The target is the bacterial chemotaxis protein CheW: MVSDAFLRDSGRLSPGASGRGREEQFLRFYLEPDTKVMLPVSQLTEVLTIPLGQIIPIPHMPSWVMGVYNWRGEILWMVDLGQLFGLTSWAQLSLKSSVYKAFVLRAAGNSPEAKKQALGLVISRVEDIEWCDPAAIQSPPAAAVEAGLAPFLRGFWVKPDGDIIVTLDGEAIMAAMPQSGTIELMTVTASCSTS

The starting design is a 78-residue minibinder: DSNIKIKVGGITYSLDDPDKILEELQKQGYSKEELADVAYVVNVYKEERAKENPDEEDLLIIAWLISLKIKKLIKKRQ

Co-folded model of the target and the binder:
């Protein structure tokens, strides 16, 4: 088990010691079964532990959109990364645990709206920090990656020891929220007509 | 030089002879139709390895993608 407590305590990851030149910090985590993935620490703001039942499903969303969670009094959309990848879904994860682990992905950009955009990413477990030179992240062999997964991959990092970690494209994941994310449902919930 | 191996569902598969992966999965009861996606990526691996100067990191990535396809195959049966 990677240092779950490290992430819970701060809600913000600490950079390692300065001196690794071109390397940047990435958070490594798992999607079940045994799929290692990473995202830049700079795009992640905190780790959440969410009790079962606190994510409220929203109708007519893709299966990988779990619903909404009350995050500090604000609506946070919650995404099942395992389901997005065709792996073990959050429903199957809930059979194994009383809580979900998630982290908050933040939009890049300088506009006030971009700085307010956030997405909750449900994962299997948080692991540890990786130091990776972004230039070492290889584009996937195009013929080998299925069309449904390719838009969400920044690439693959083949570590010096031969281990492979998938690098996700956080901006692409945020952009894939349906137009209905869109959904300003929170603005119309009181008057949805059923006629 | 190194023999690439992938482990999925408690079973270890060697990429020394990639076609044996398909044979083993058939012995486990998967049909040719069920194995189509795995077979496609196995062929991508074989094509890269057959190049005069194969890219070793691409071989590792393709092997990982084979493991992902097998993971999805096993999930479909659950």
């Amino acid at each position: 088990m990677v240092s779950d407590a490290f992430l819970r305590d701060s809600g913000r990851l600490s950079p390692g010691a300065s001196g690794r030149g071109r390397e940047e910090q990435f958070l490594r985590f798992y999607l079940e079964p045994d799929t290692k993935v990473m995202l830049p620490v700079s795009q992640l703001t905190e780790v959440l532990t969410i009790p079962l039942g606190q994510i409220i499903p929203i109708p007519h969303m893709p299966s990988w959109v779990m619903g909404v969670y009350n995050w500090r009094g604000e609506i946070l959309w919650m995404v099942d990364l395992g389901q997005l990848f065709g792996l073990t879904s959050w429903a199957q994860l809930s059979l194994k645990s009383s809580v979900y682990k998630a982290f908050v992905l933040r939009a890049a950009g300088n506009s006030p709206e971009a700085k307010k955009q956030a997405l909750g990413l449900v994962i299997s477990r948080v692991e540890d920090i990786e130091w990776c030179d972004p230039a070492a992240i290889q584009s996937p062999p195009a013929a080998a990656v299925e069309a449904g997964l390719a838009p969400f991959l920044r690439g693959f990092w083949v570590k010096p020891d031969g281990d492979i970690i998938v690098t996700l494209d956080g901006e692409a994941i945020m952009a894939a929220m349906p137009q209905s994310g869109t959904i300003e449902l929170m603005t119309v919930t009181a008057s949805c007509s059923t006629s | 030089d190194s023999n690439i191996k992938i482990k999925v569902g408690g079973i270890t598969y060697s990429l020394d002879d990639p076609d044996k992966i398909l044979e083993e999965l058939q012995k486990q009861g998967y049909s040719k139709e069920e194995l189509a996606d795995v077979a496609y990526v196995v062929n991508v691996y074989k094509e890269e390895r057959a190049k005069e100067n194969p890219d070793e990191e691409d071989l590792l990535i393709i092997a990982w993608l084979i493991s992902l396809k097998i993971k999805k195959l096993i999930k479909k049966r659950q």

The site on CheW combines a nonpolar strand surface (Phe156, Val158, Ile164, Val166) with a neighboring stretch from Gln138 to Glu146. Target residues Phe85 to Thr88 and Glu32 to Thr35 offer further polar groups. The binder lays its third helix across this site, with Ile61, Trp64, Leu65 and Leu68 making nonpolar contacts, while its second helix touches CheW's Ala143 and Ala144. All structures and binding effects described here are predicted by computation rather than measured.

## Step 1: Asp58His

Binder Asp58, in the third helix, rests against CheW's Pro141. Histidine here is computed to be unfavorable, so the starting design remains the parent, the best design so far. The variant has no reliably predicted placement, which leaves the cause unclear.

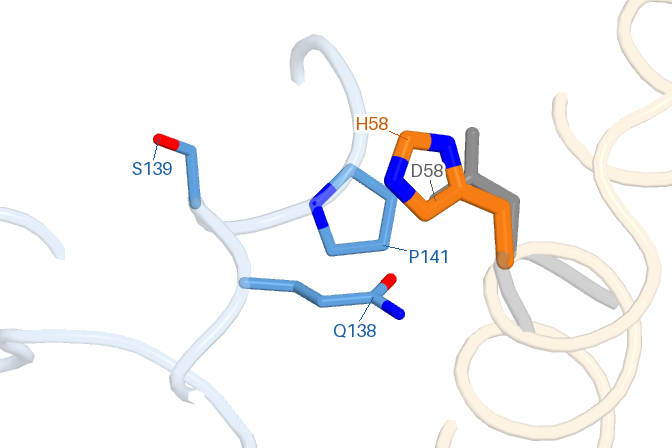
Asp58His near CheW's Gln138, Ser139 and Pro141, with the old side chain gray, the new one orange and target residues blue. Here and below, any dashes link polar atoms that lie close in one sampled model; the text goes by what most predictions agree on, which may be fewer bonds.

## Step 2: Ser67Arg

Ser67, in the same binder helix, makes no consistent contact with CheW. The change is computed to be favorable and is carried forward. Arg67 lies against target Asp34 and hydrogen-bonds to its backbone. A long, positive side chain probably suits this acidic loop residue, enough to outweigh losing binder Tyr40's hydrogen bond to target Ala143 and binder Ile61's contact with target Pro141.

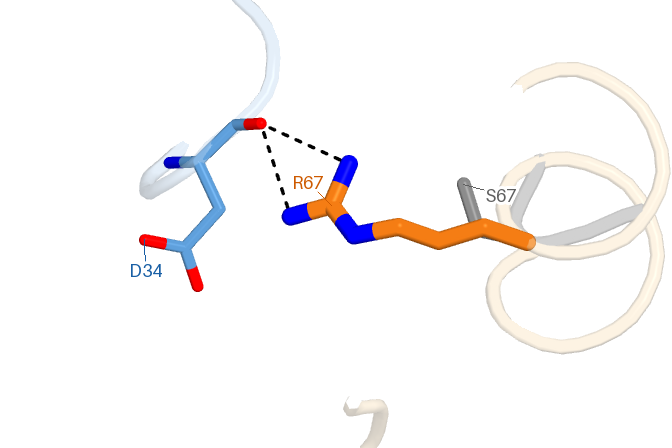
Ser67Arg beside CheW's Asp34.

## Step 3: Val41Phe + Arg67Glu

Val41, in the binder's second helix, grazes target Ala144, while Arg67 holds target Asp34. Together the changes are computed to be strongly unfavorable and are discarded. No dependable complex emerges. Glutamate may repel Asp34, or phenylalanine may crowd the interface, but their effects cannot be separated.

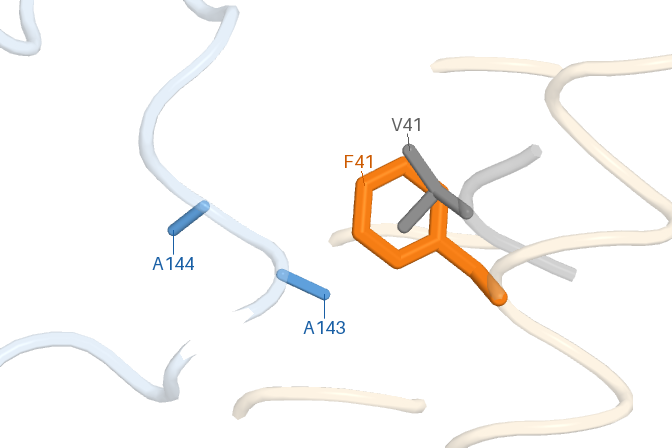
Val41Phe near CheW's Ala143 and Ala144.

## Step 4: Arg67Phe

Here only the binder arginine that bonds to target Asp34 is replaced. The computed effect is strongly unfavorable, and Arg67 stays. The variant cannot be placed with confidence. Phenylalanine has neither a charge nor a side-chain hydrogen-bond donor, so it is probably a poor partner for this polar loop.

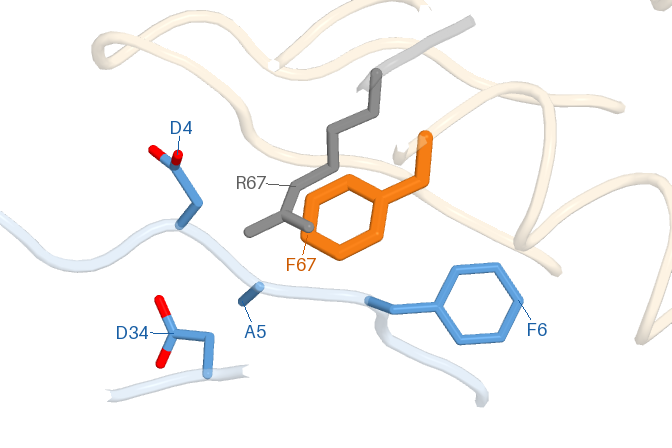
Arg67Phe with CheW's Asp4, Ala5, Phe6 and Asp34.

## Step 5: Ile61Glu + Lys69Gln

Binder Ile61 sits among CheW's Gln138, Pro140, Phe156 and Val158, and binder Lys69 forms a salt bridge with CheW's Glu146. This pair is computed to be strongly unfavorable and is dropped. Its contacts cannot be reliably modelled. Burying a charge in a mostly nonpolar patch and removing a salt bridge are both plausible costs.

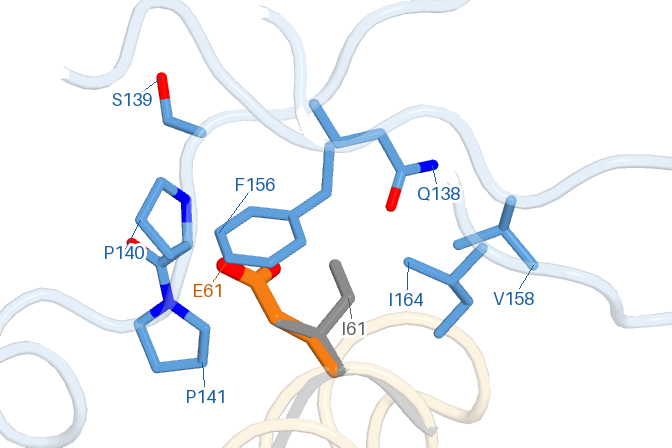
Ile61Glu, laid onto the parent's pose, among CheW's Gln138, Pro140, Phe156 and Val158.

## Step 6: Ile61Gly

Glycine removes the binder side chain that covers target Phe156 and Val158. Computed to be strongly unfavorable, the change is rejected. Again there is no trustworthy placement. The result suggests that nonpolar bulk matters here, although glycine may also destabilize the helix.

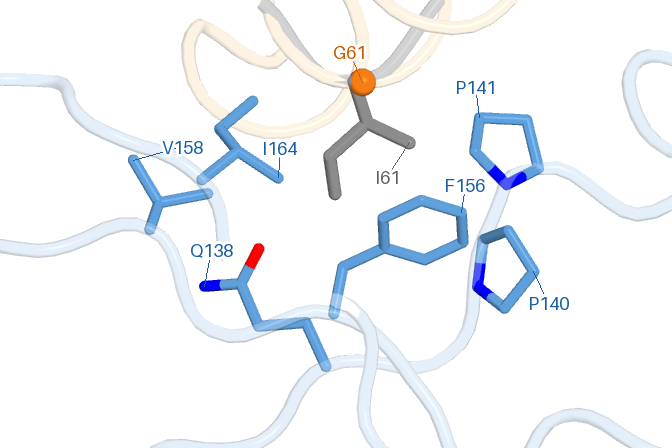
Ile61Gly, laid onto the parent's pose, facing CheW's Pro140, Phe156 and Val158.

## Step 7: Val44Ala + Leu65Ile

Binder Val44 touches target Ala143 and Ala144, and binder Leu65 touches target Ala144, Val145 and Phe156. The combination is computed to be unfavorable, so the parent stands. Ala44 no longer reaches target Ala144, and Ile65 loses target Val145. Other contacts rearrange, with some packing gained but polar bonds from binder Lys69 and Lys71 lost. Shorter reach at either changed position may loosen the fit.

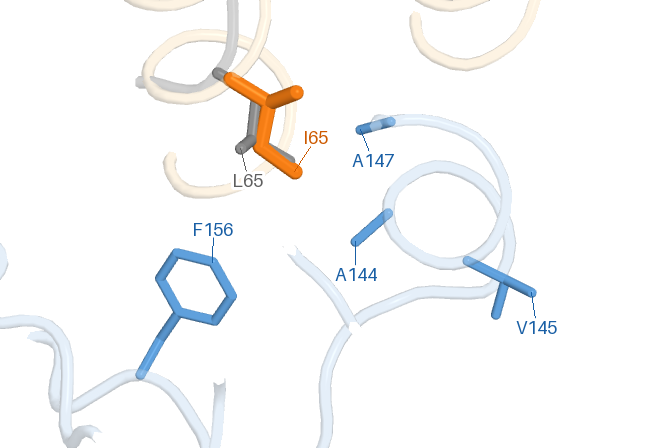
Leu65Ile near CheW's Ala144, Val145 and Phe156.

## Step 8: Tyr40Lys + Leu65Phe

Binder Tyr40 leans on target Ala143, while Leu65 meets target Ala144, Val145 and Phe156. The computed outcome is favorable, and both changes enter the parent. Lys40 only brushes Ala143, but Phe65 keeps leucine's partners and adds target Pro140 and Leu153. Binder Ile61 also regains target Pro141. The larger ring plausibly fills this nonpolar hollow better, though neither change is tested alone.

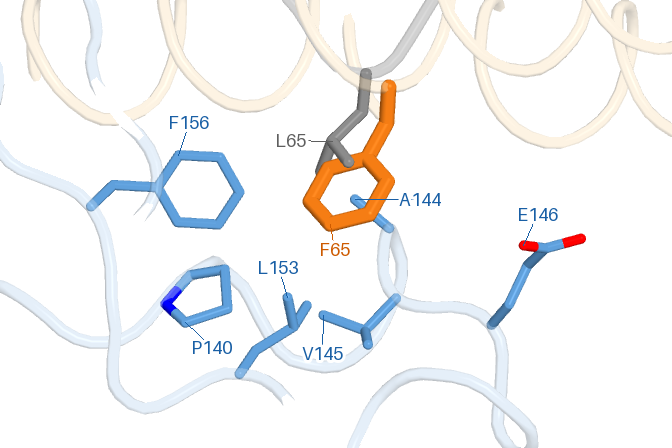
Leu65Phe among CheW's Pro140, Ala144, Val145, Leu153 and Phe156.

## Step 9: Asp58Ile

Binder Asp58 now hydrogen-bonds to target Gln138 as well as touching target Pro141. Isoleucine is computed to be about neutral and is not kept. It preserves the proline contact without the hydrogen bond, while binder Ile61 slips off that proline. Aspartate thus seems dispensable, and histidine's earlier cost may reflect its shape or the different parent.

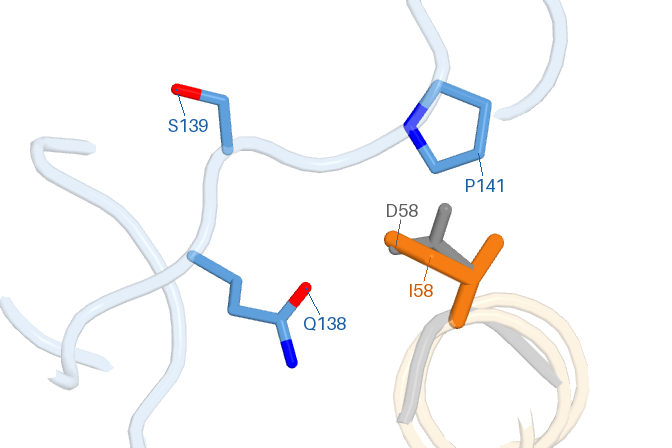
Asp58Ile near CheW's Gln138 and Pro141, with the old binder laid onto the new pose.

## Step 10: Phe65Tyr + Arg67Tyr

Binder Phe65 occupies the nonpolar hollow, and Arg67 now has both a backbone hydrogen bond and a salt bridge to target Asp34. The two tyrosines are computed to be unfavorable, and neither is retained. Tyr65 loses target Leu153, and Tyr67 keeps only the backbone bond. The cost could come from a hydroxyl in nonpolar surroundings, the missing charge pair, or both.

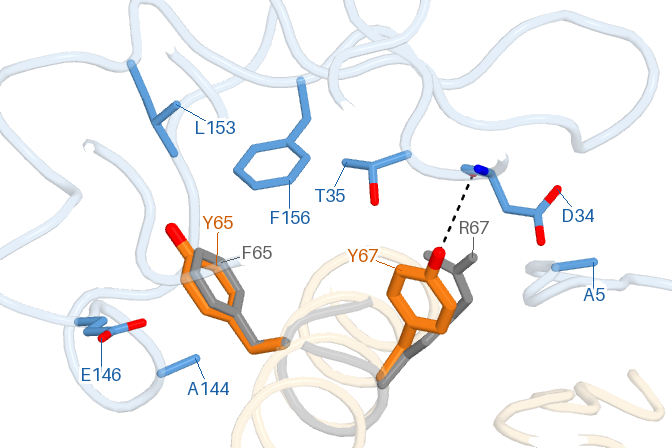
Phe65Tyr + Arg67Tyr near CheW's Asp34, Leu153 and Phe156, with the old binder laid onto the new pose.

## Step 11: Lys71His

Binder Lys71 pairs with the charge of target Glu32 and lies against target Leu87. The computed effect is roughly neutral, so lysine stays. His71 touches target Pro33 and Leu87 but forms no salt bridge, and binder Arg67 gains a hydrogen bond to the backbone of that proline. Gains and losses may simply balance.

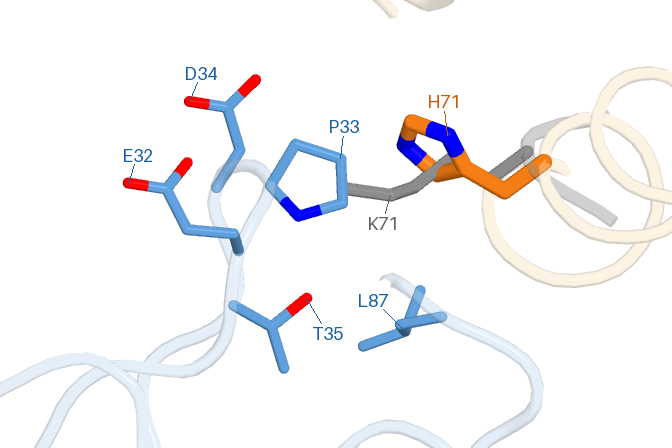
Lys71His beside CheW's Glu32, Pro33 and Leu87.

## Step 12: Glu57Lys

Glu57, early in the binder's third helix, contacts target Gln138 and Val158. Reversing its charge is computed to be favorable, and Lys57 joins the parent. It touches the same residues, so contacts do not explain the gain. Longer-range electrostatics is one possibility.

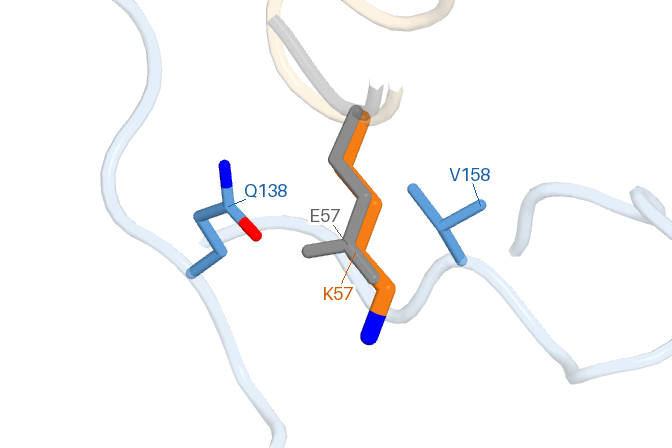
Glu57Lys beside CheW's Gln138 and Val158.

## Step 13: Lys57Val + Ile62Leu

Binder Lys57 meets target Gln138 and Val158, and binder Ile62 meets target Pro141 and Ala144. These changes are computed to be unfavorable and are set aside. Val57 keeps its partners, but Leu62 loses Ala144, and binder Asp58 and Ile61 lose their links to Gln138. Either the missing charge or the altered packing could be responsible.

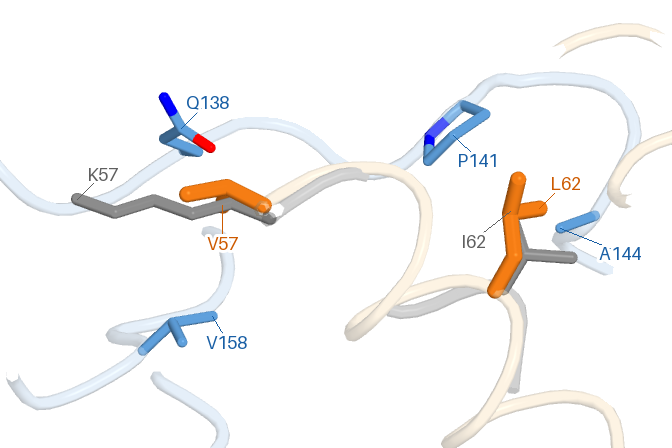
Lys57Val + Ile62Leu with CheW's Gln138, Pro141, Ala144 and Val158.

## Step 14: Arg49Met

Arg49, in the binder's second helix, has no lasting contact with CheW. Methionine is computed to be essentially neutral and is not adopted. It finds no partner either, probably because the position lies outside the interface.

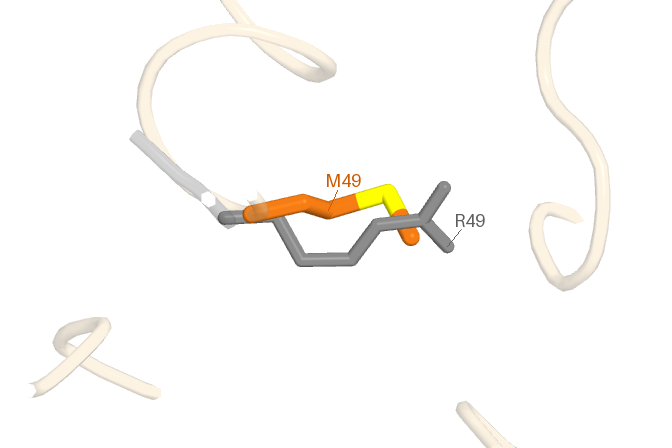
Arg49Met, with no target residue close enough to be drawn.

## Step 15: Arg49Met + Lys72Trp

Binder Arg49 lies clear of CheW, whereas binder Lys72 bonds to the backbone of target Phe85, touches target Gly86 and pairs with target Glu146. The computed result is about neutral, leaving the parent unchanged. Met49 stays out of contact. Trp72 keeps the Phe85 and Gly86 contacts and trades the salt bridge for packing against target Glu146 and Leu149. That packing may offset both the lost charge pair and hydrogen bonds lost by binder Lys71 and Lys75.

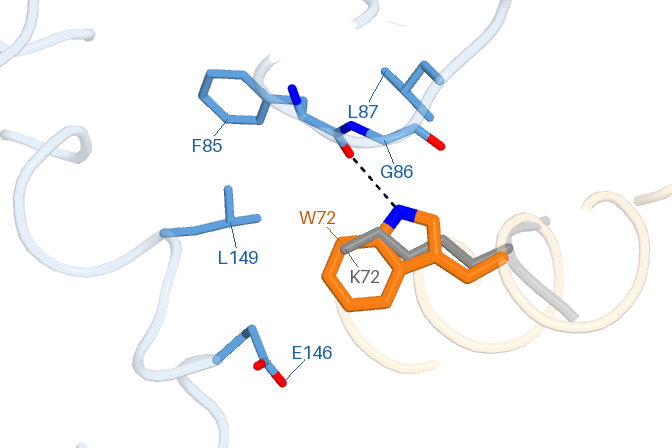
Lys72Trp among CheW's Phe85, Gly86, Glu146 and Leu149.

## Step 16: Asp1Ser

Asp1 sits in a loop at the binder's N-terminus, without a stable target contact. Computed to be about neutral, serine is not carried forward. It also leaves CheW untouched, which likely explains the result.

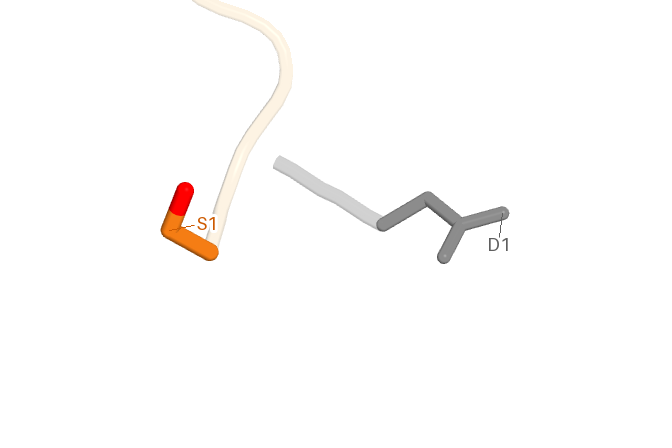
Asp1Ser, with the old binder laid onto the new pose and no target residue near enough to draw.

## Step 17: Lys57Arg

Binder Lys57 rests on target Gln138 and Val158. Arginine is computed to be roughly neutral, and lysine remains. Arg57 keeps both contacts and adds a hydrogen bond to Gln138, suggesting that positive charge matters more here than the extra bond.

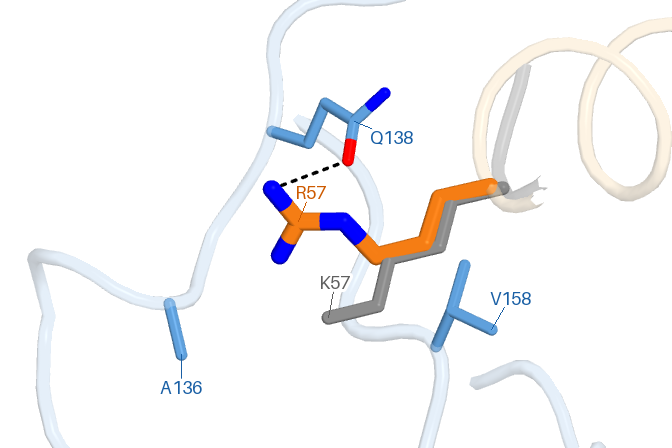
Lys57Arg near CheW's Ala136, Gln138 and Val158.

## What CheW wants from a binder

The best design carries Tyr40Lys + Glu57Lys + Leu65Phe + Ser67Arg: DSNIKIKVGGITYSLDDPDKILEELQKQGYSKEELADVAKVVNVYKEERAKENPDEKDLLIIAWFIRLKIKKLIKKRQ

It is computed to be far more favorable than the start, with a confidently predicted interface.

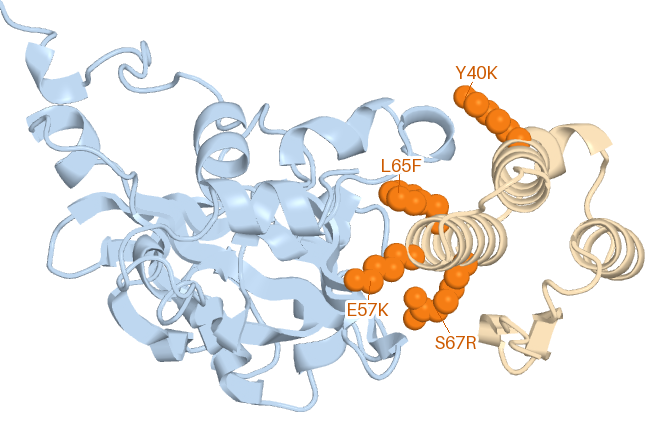
The final complex, with CheW pale blue, the binder pale orange and side chains that differ from the start as orange spheres.

The predictions favor a helix with a nonpolar center. Binder Ile61 and Phe65 cover the surface around CheW's Pro140 and Phe156, although Phe65's benefit is seen only together with Lys40. Binder Ile62, Trp64 and Leu68 extend this face, but their individual contributions are untested.

Around that center, the predictions favor positive side chains: arginine at binder position 67, facing target Asp34, and lysine or arginine at 57. Binder Lys69 and Lys72 pair with target Glu146, and binder Lys71 with target Glu32, though position 71 tolerates histidine and 72 tolerates tryptophan.

The clearest binder changes to avoid are glycine at 61, phenylalanine at 67 and, less severely, histidine at 58. Glutamate at 61 or 67 is also suspect, on the evidence of paired changes alone.